# A helical minibinder for a DUF892 family protein

The surface covered by this binder lies on two helical stretches of a DUF892 family protein from Burkholderiales. Leucines and a methionine form a hydrophobic patch, bordered by charged and polar side chains. A computational model predicts all the structures and binding changes described here, and none is measured.

Target sequence: MGVLGQMYRLLTVAGAHEADKASDRRPLQLRLNDARRELDIALDAGRTDTAHLRLMVQEMERTFELRNTHARLLEGQDQEDAAMEIYETNVTDMFAGSVPYERLLQIYTHKKATKEAQRVARACLAHAAVDLDAATRALCLSTLQIPNEIDPE

Starting binder: MSKSASEQLQEGADELKELLRAGKVEASIILFFLKQFAEELVKLNPEESDSINREYDRSERELKEIAEKNQ

Predicted starting complex, target first:
Amino acid sequence: MGVLGQMYRLLTVAGAHEADKASDRRPLQLRLNDARRELDIALDAGRTDTAHLRLMVQEMERTFELRNTHARLLEGQDQEDAAMEIYETNVTDMFAGSVPYERLLQIYTHKKATKEAQRVARACLAHAAVDLDAATRALCLSTLQIPNEIDPE
Amino acid sequence: MSKSASEQLQEGADELKELLRAGKVEASIILFFLKQFAEELVKLNPEESDSINREYDRSERELKEIAEKNQ
Repeated sequence: MGVLGQMYRLLTVAGAHEADKASDRRPLQLRLNDARRELDIALDAGRTDTAHLRLMVQEMERTFELRNTHARLLEGQDQEDAAMEIYETNVTDMFAGSVPYERLLQIYTHKKATKEAQRVARACLAHAAVDLDAATRALCLSTLQIPNEIDPE
Repeated sequence: MSKSASEQLQEGADELKELLRAGKVEASIILFFLKQFAEELVKLNPEESDSINREYDRSERELKEIAEKNQ
């Protein structure tokens, strides 16, 4: 196990999410959305005992960010398969941001893994559509549209 | 014989410098990961906080210098 892998393990052990240890096995993004909603309701009700909810939300957000960062570092170390595995975990967890989808699309397209690229493009449009940047959206749409035999006219 | 937390930070920073010198990973990714690691080392080793923070400051400076040379 490399030094960066050891660093990542320390980050994940020390930052364990209390909610993640519960029996809730839904995708992480859905749990995060519920925690955000619960926090919003508490704040609207004027509650002052919200620190635990804020920490729970922050730790789930941080989990996604650390996964994406670790995967990017693994790509830099030429450990593409390990990086892909982490990005796929964020896809399975329905992450609402572009990074895992964009990176996997580049990788699968380069490998000519068309079915996997199409699967990831559909997931991206479904999970990240509201805040998706124009370039990643275009990449998803291009991936899903089989190259037209462009009108020869 | 055990390795201090500041030595662990230095070893991690050295590996991050290699990635940055090679141009394989963006400086912002590298600096974020270093900061997260340093913060967790302080949480796990509060008695070494001063030495960890001194090493973090040095390593951050060195990484930023490498990033500037890459421009």

Binder helix 1 lies against target Leu4 and Leu73, a loop reaches target Arg72 and Asp78, and helix 2 crosses target Met7, Leu11 and Thr69. Each variant is made from and compared with the reference, the best design so far. Substitutions always refer to the binder.

## Helix 2 and the loop

The first substitution is Phe37→Tyr, where the phenylalanine packs against target Met7 and Leu10. Predicted affinity increases, and the variant becomes the reference. Tyrosine keeps both contacts, while binder Glu15, Leu19 and Glu40 gain contacts with target Val3, Leu73 and Leu10, respectively. The hydroxyl has no evident partner, so the benefit may come from a small shift in how the binder sits.

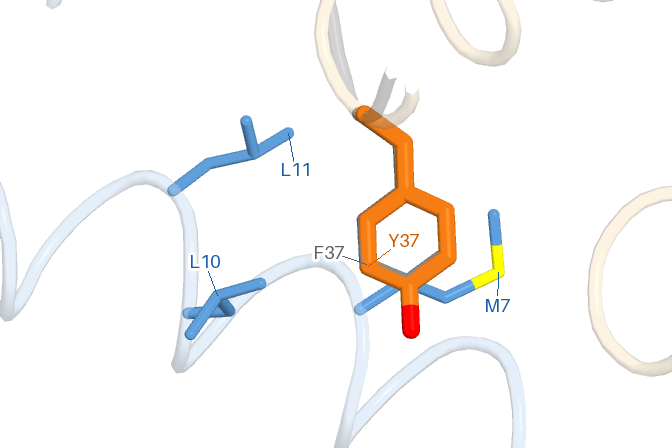
Phe37→Tyr beside target Met7, Leu10 and Leu11, with the old side chain in gray, the new one in orange and target residues in blue. Dashes in these pictures mark polar contacts in a single prediction; the text follows the consensus of the predictions, so the two can differ.

Lys24→Arg alters a loop residue that touches target Gly76, forms a salt bridge with Asp78 and makes a backbone hydrogen bond to Arg72. Predicted affinity is essentially unchanged, so the lysine stays. Arginine reproduces all three interactions, suggesting that either long, positive side chain serves.

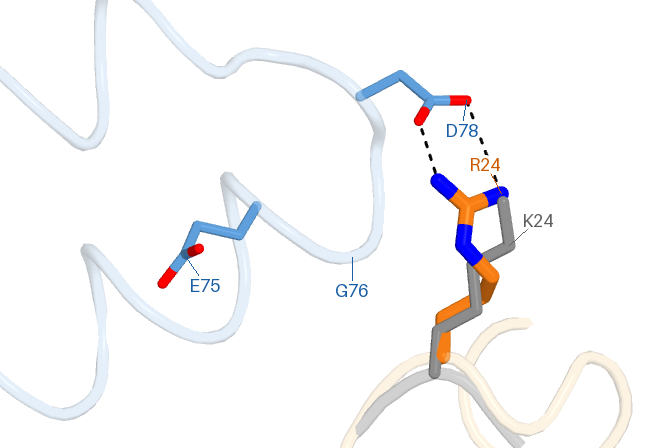
Lys24→Arg near target Glu75, Gly76 and Asp78.

Gln10→Arg and Phe32→Trp come together. The glutamine has no steady target contact, and the phenylalanine rests on target Glu65 and Thr69. The pair is predicted to strengthen binding and is carried forward. Arginine also makes no steady contact, whereas tryptophan extends the packing to target Leu66; binder Ile29 loses target Leu73. The larger ring is a plausible source of the gain, although neither substitution is tested alone.

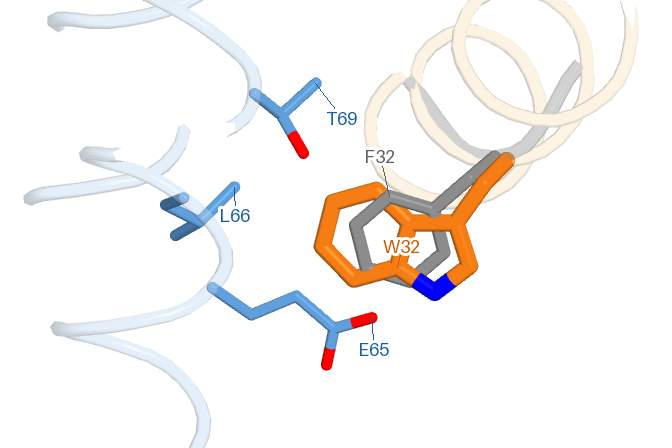
Phe32→Trp against target Glu65, Leu66 and Thr69.

## The patch around target Met7

The next variant combines Glu15→Ser with Tyr37→Trp. The glutamate packs on target Val3 and Leu4 and hydrogen-bonds to Gln77, while the tyrosine covers target Met7 and Leu10. This is a much poorer predicted binder and is discarded. No reliable pose emerges. Serine may be too short to cover its site, or tryptophan too bulky for its own.

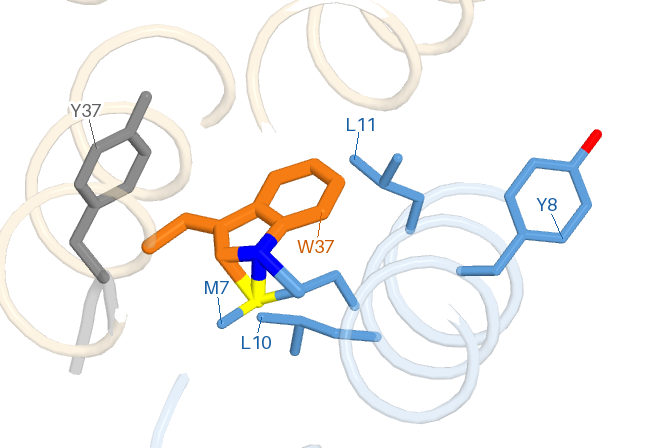
Tyr37→Trp among target Met7, Tyr8, Leu10 and Leu11.

Glu15→Met replaces the same glutamate, accompanied by Leu44→Phe, whose leucine touches target Leu10. Predicted affinity increases, making this the new reference. Methionine keeps target Val3 and Leu4 but gives up the hydrogen bond, and phenylalanine reaches both target Leu10 and Val13. Binder Phe33 gains target Leu4 and binder Glu40 forms a salt bridge with target Arg62, while binder Leu16, Leu19 and Ile29 lose some packing. Better coverage of nonpolar surface may outweigh the losses, but the credit cannot be divided between the substitutions.

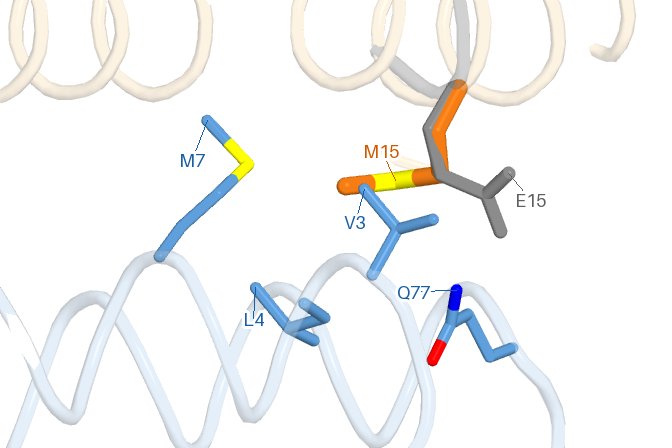
Glu15→Met near target Val3, Leu4, Met7 and Gln77.

Tyr37→Phe removes the hydroxyl from the ring lying on target Met7 and Leu10. Predicted affinity decreases sharply, and tyrosine is retained. The ring keeps its partners, and binder Leu16 and Leu19 gain packing. However, binder Lys24 and Glu26 lose their bonds to target Arg72, and binder Phe44 leaves target Leu10. Both comparisons of these rings favor tyrosine, perhaps through the seating of the whole binder, since their local contacts do not explain the difference.

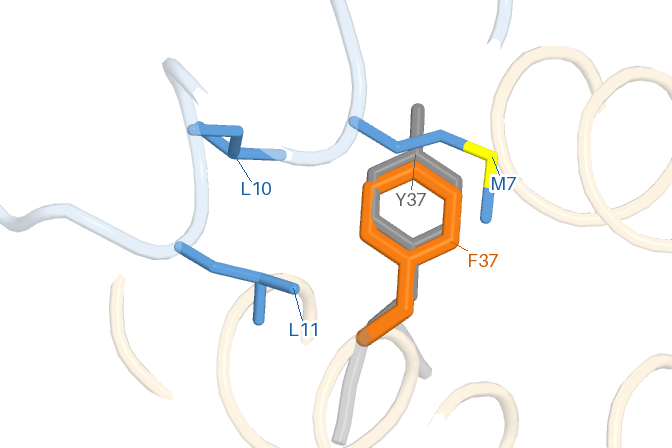
Tyr37→Phe beside target Met7, Leu10 and Leu11.

## The polar border and helix 1

Glu26→Asp and Gln36→Leu change two polar contacts. The glutamate forms a salt bridge with target Arg72, and the glutamine packs on target Leu11 and hydrogen-bonds to Arg62. The combination is predicted to weaken binding and is set aside. Aspartate, one carbon shorter, has no steady partner. Leucine only grazes target Leu11, Arg62 and Leu66, and its side chain cannot form hydrogen bonds. Either loss could account for the decline.

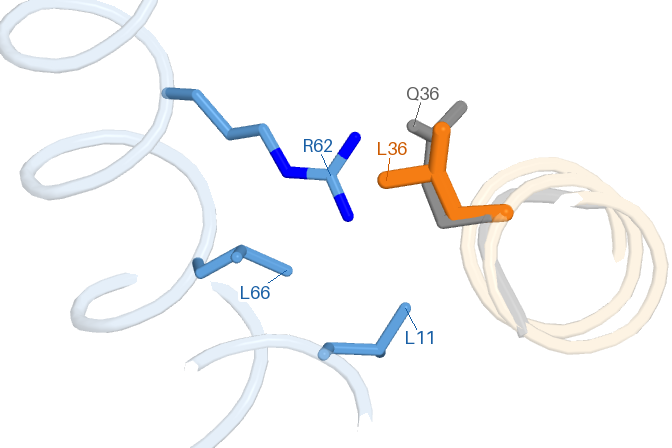
Gln36→Leu near target Leu11, Arg62 and Leu66.

Met15→Phe puts a ring in place of the flexible chain touching target Val3 and Leu4. It is predicted to impair binding severely, so methionine stays. The model cannot place this variant with confidence. A rigid ring may fit poorly where an unbranched chain can adapt, even though both are hydrophobic.

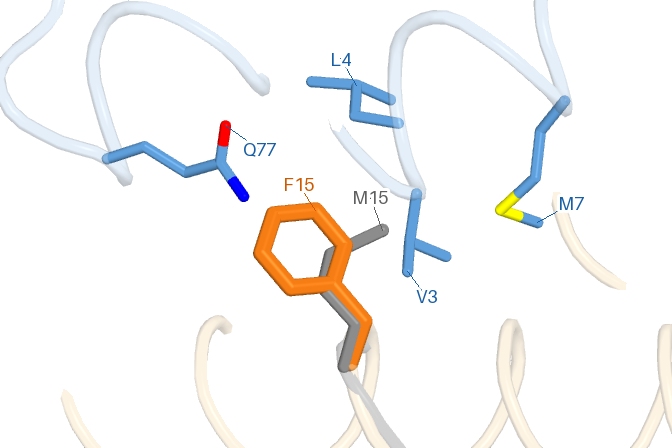
Met15→Phe laid onto the reference pose, with target Val3, Leu4, Met7 and Gln77.

Glu11→Val changes a residue that only brushes target Val3. Predicted affinity decreases steeply, and the reference stands. The pose becomes uncertain, which so marginal a contact does not explain. Valine branches close to the backbone and favors helices less than glutamate does, so the cost may lie within helix 1.

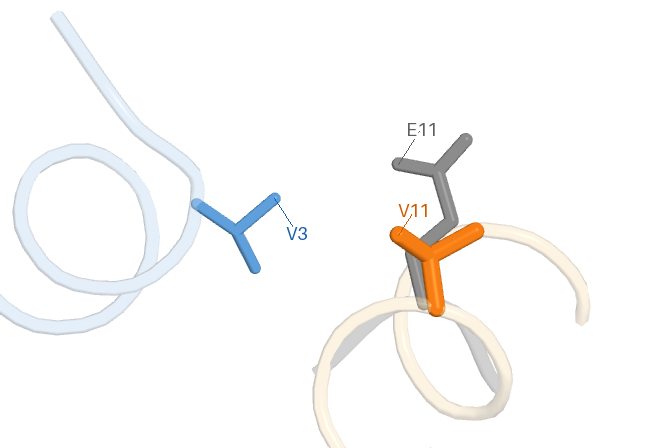
Glu11→Val laid onto the reference pose, next to target Val3.

Trp32→Gln and Tyr37→Met replace two aromatics, the first covering target Glu65, Leu66 and Thr69, the second target Met7 and Leu10. The result is a far poorer predicted binder and is dropped. It has no dependable pose. Losing two broad rings probably removes too much packing surface, though their separate contributions are unknown.

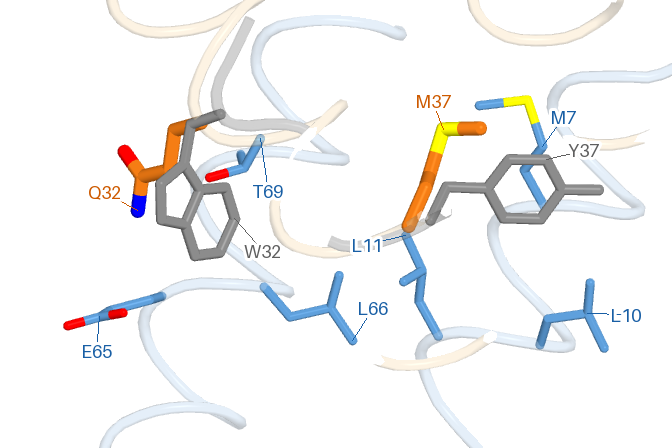
Tyr37→Met and Trp32→Gln with target Met7, Leu10, Leu11, Glu65, Leu66 and Thr69.

Glu11→His, at the marginal contact with target Val3, is paired with Lys24→Asp, at the lysine that meets target Arg72, Gly76 and Asp78. Together they are predicted to weaken binding greatly, and neither is kept. No trustworthy pose is found. Aspartate would bring a negative charge toward target Asp78, making repulsion a reasonable explanation, but histidine may also contribute.

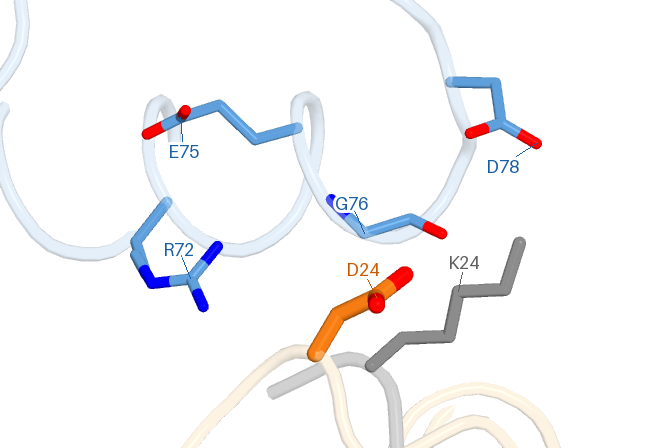
Lys24→Asp laid onto the reference pose, with target Arg72, Glu75, Gly76 and Asp78.

Glu11→Ala revisits the position beside target Val3, along with Leu19→Gln, whose leucine packs on target Gly76 and Gln77. Predicted affinity decreases, leaving the reference in place. Alanine still brushes target Val3, so glutamate is not required for a defined pose. Glutamine keeps target Gly76 and hydrogen-bonds to the backbone of target Leu73, but loses Gln77. That bond may not repay the cost of burying a polar group, although the alanine could share responsibility.

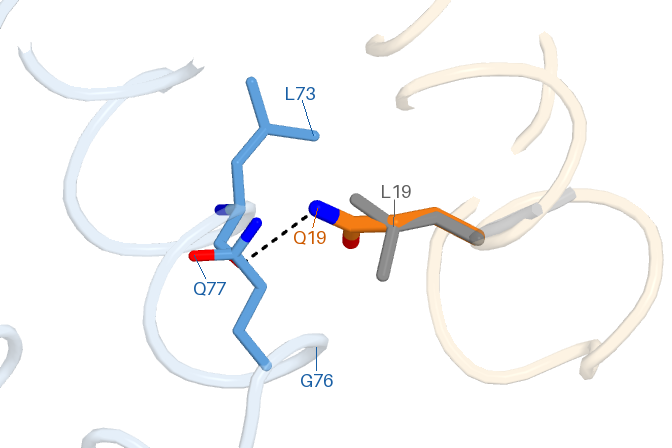
Leu19→Gln near target Leu73, Gly76 and Gln77.

Lys24→Arg returns in the current reference, where the lysine still contacts target Arg72, Gly76 and Asp78. Predicted affinity again holds about level, and lysine remains. All three interactions persist, supporting the inference that charge and reach matter more here than the exact end group.

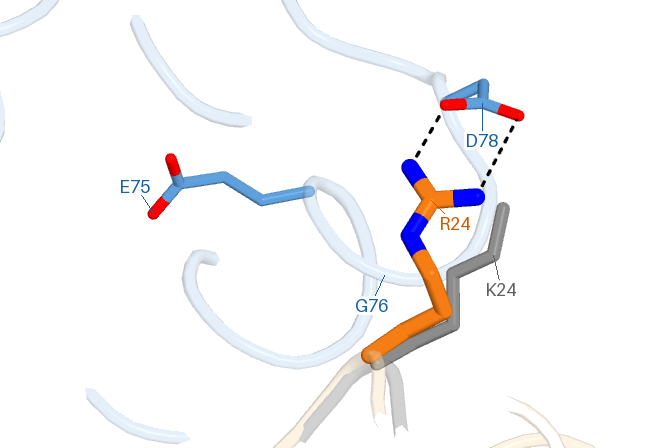
Lys24→Arg with target Glu75, Gly76 and Asp78.

## Partners of the target arginines

Glu26→Pro and Gln36→Met replace the salt-bridge partner of target Arg72 and the glutamine that contacts target Leu11 and Arg62. They are predicted to impair binding markedly and are not adopted. The binder's placement is unresolved. Neither side chain can reproduce the original polar interaction, and proline may also distort the loop.

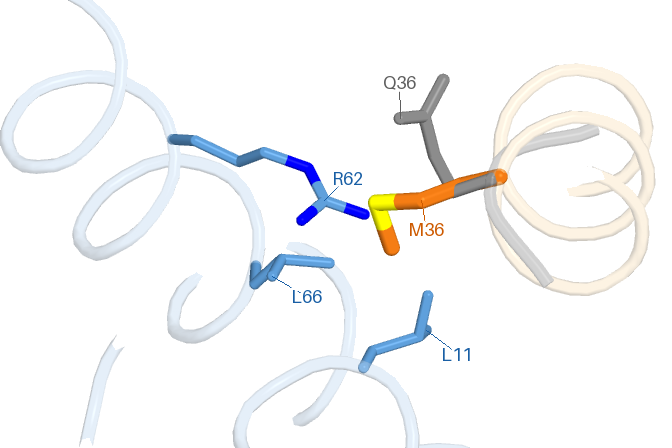
Gln36→Met laid onto the reference pose, with target Leu11, Arg62 and Leu66.

Glu40→Tyr changes a residue that packs on target Leu10 and Leu11 and pairs with Arg62. This variant is a much poorer predicted binder, so glutamate stays. The model offers no convincing pose. Glutamate presumably suits this boundary because its carbon chain meets the leucines while its charged tip meets the arginine; tyrosine removes the charge and adds bulk.

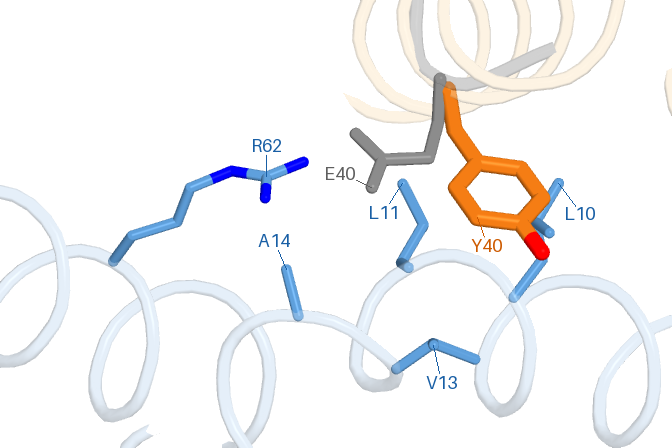
Glu40→Tyr laid onto the reference pose, with target Leu10, Leu11, Val13, Ala14 and Arg62.

Gln8→Leu alters a residue without steady target contact, while Gln36→Glu alters the partner of target Leu11 and Arg62. Predicted affinity decreases greatly, and the variant is rejected. Its pose is too uncertain to interpret. Glutamate might seem a natural partner for arginine, but binder Glu40 already fills that role, and a second nearby acid may be unfavorable. An effect of the leucine cannot be excluded.

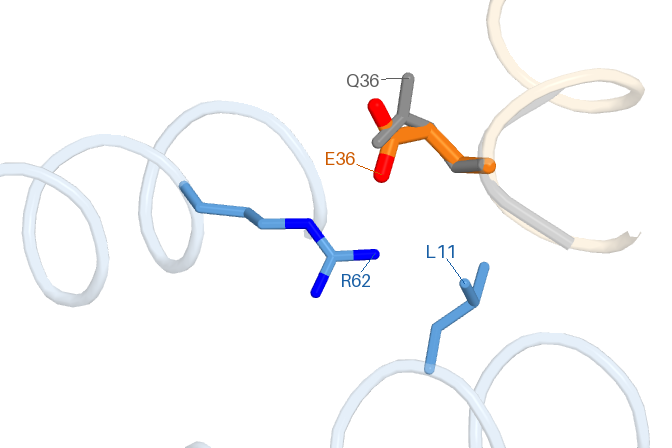
Gln36→Glu laid onto the reference pose, with target Leu11 and Arg62.

## What the surface favors

The best design carries Gln10→Arg, Glu15→Met, Phe32→Trp, Phe37→Tyr and Leu44→Phe. It is a far better predicted binder than the starting design, and its interface is modelled with confidence.

Final binder: MSKSASEQLREGADMLKELLRAGKVEASIILWFLKQYAEELVKFNPEESDSINREYDRSERELKEIAEKNQ

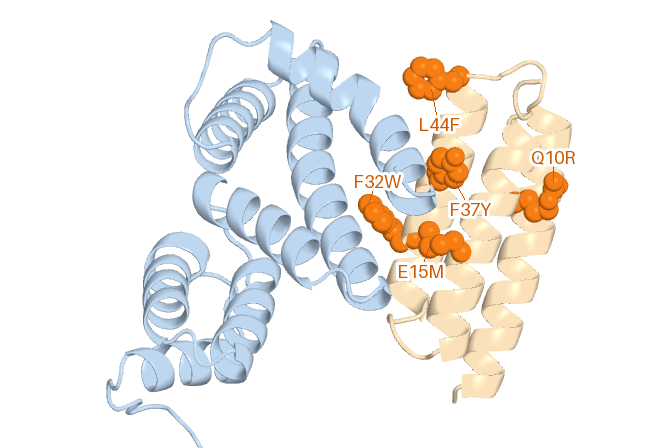
The final complex, with the target in pale blue, the binder in pale orange and side chains that differ from the start as orange spheres.

The predictions favor an aromatic face on binder helix 2: Trp32 over target Glu65, Leu66 and Thr69, Tyr37 over target Met7 and Leu10, and Phe44 over target Leu10 and Val13. Binder Phe33, never varied, spans both target helices. On helix 1, they favor flexible Met15 against target Val3 and Leu4, and nonpolar Leu19 against target Gly76 and Gln77. Of these preferences, those at 19, 32 and 44 rest on paired substitutions.

At the border, the favored arrangement has lysine or arginine at binder position 24 for target Asp78, Glu26 for target Arg72, and neutral Gln36 with charged Glu40 for target Arg62. The predictions argue against phenylalanine at binder positions 15 and 37, valine at 11 and tyrosine at 40. Less certainly, they discourage an acid at 24 or 36, and shortening or removing the side chains that reach the two target arginines.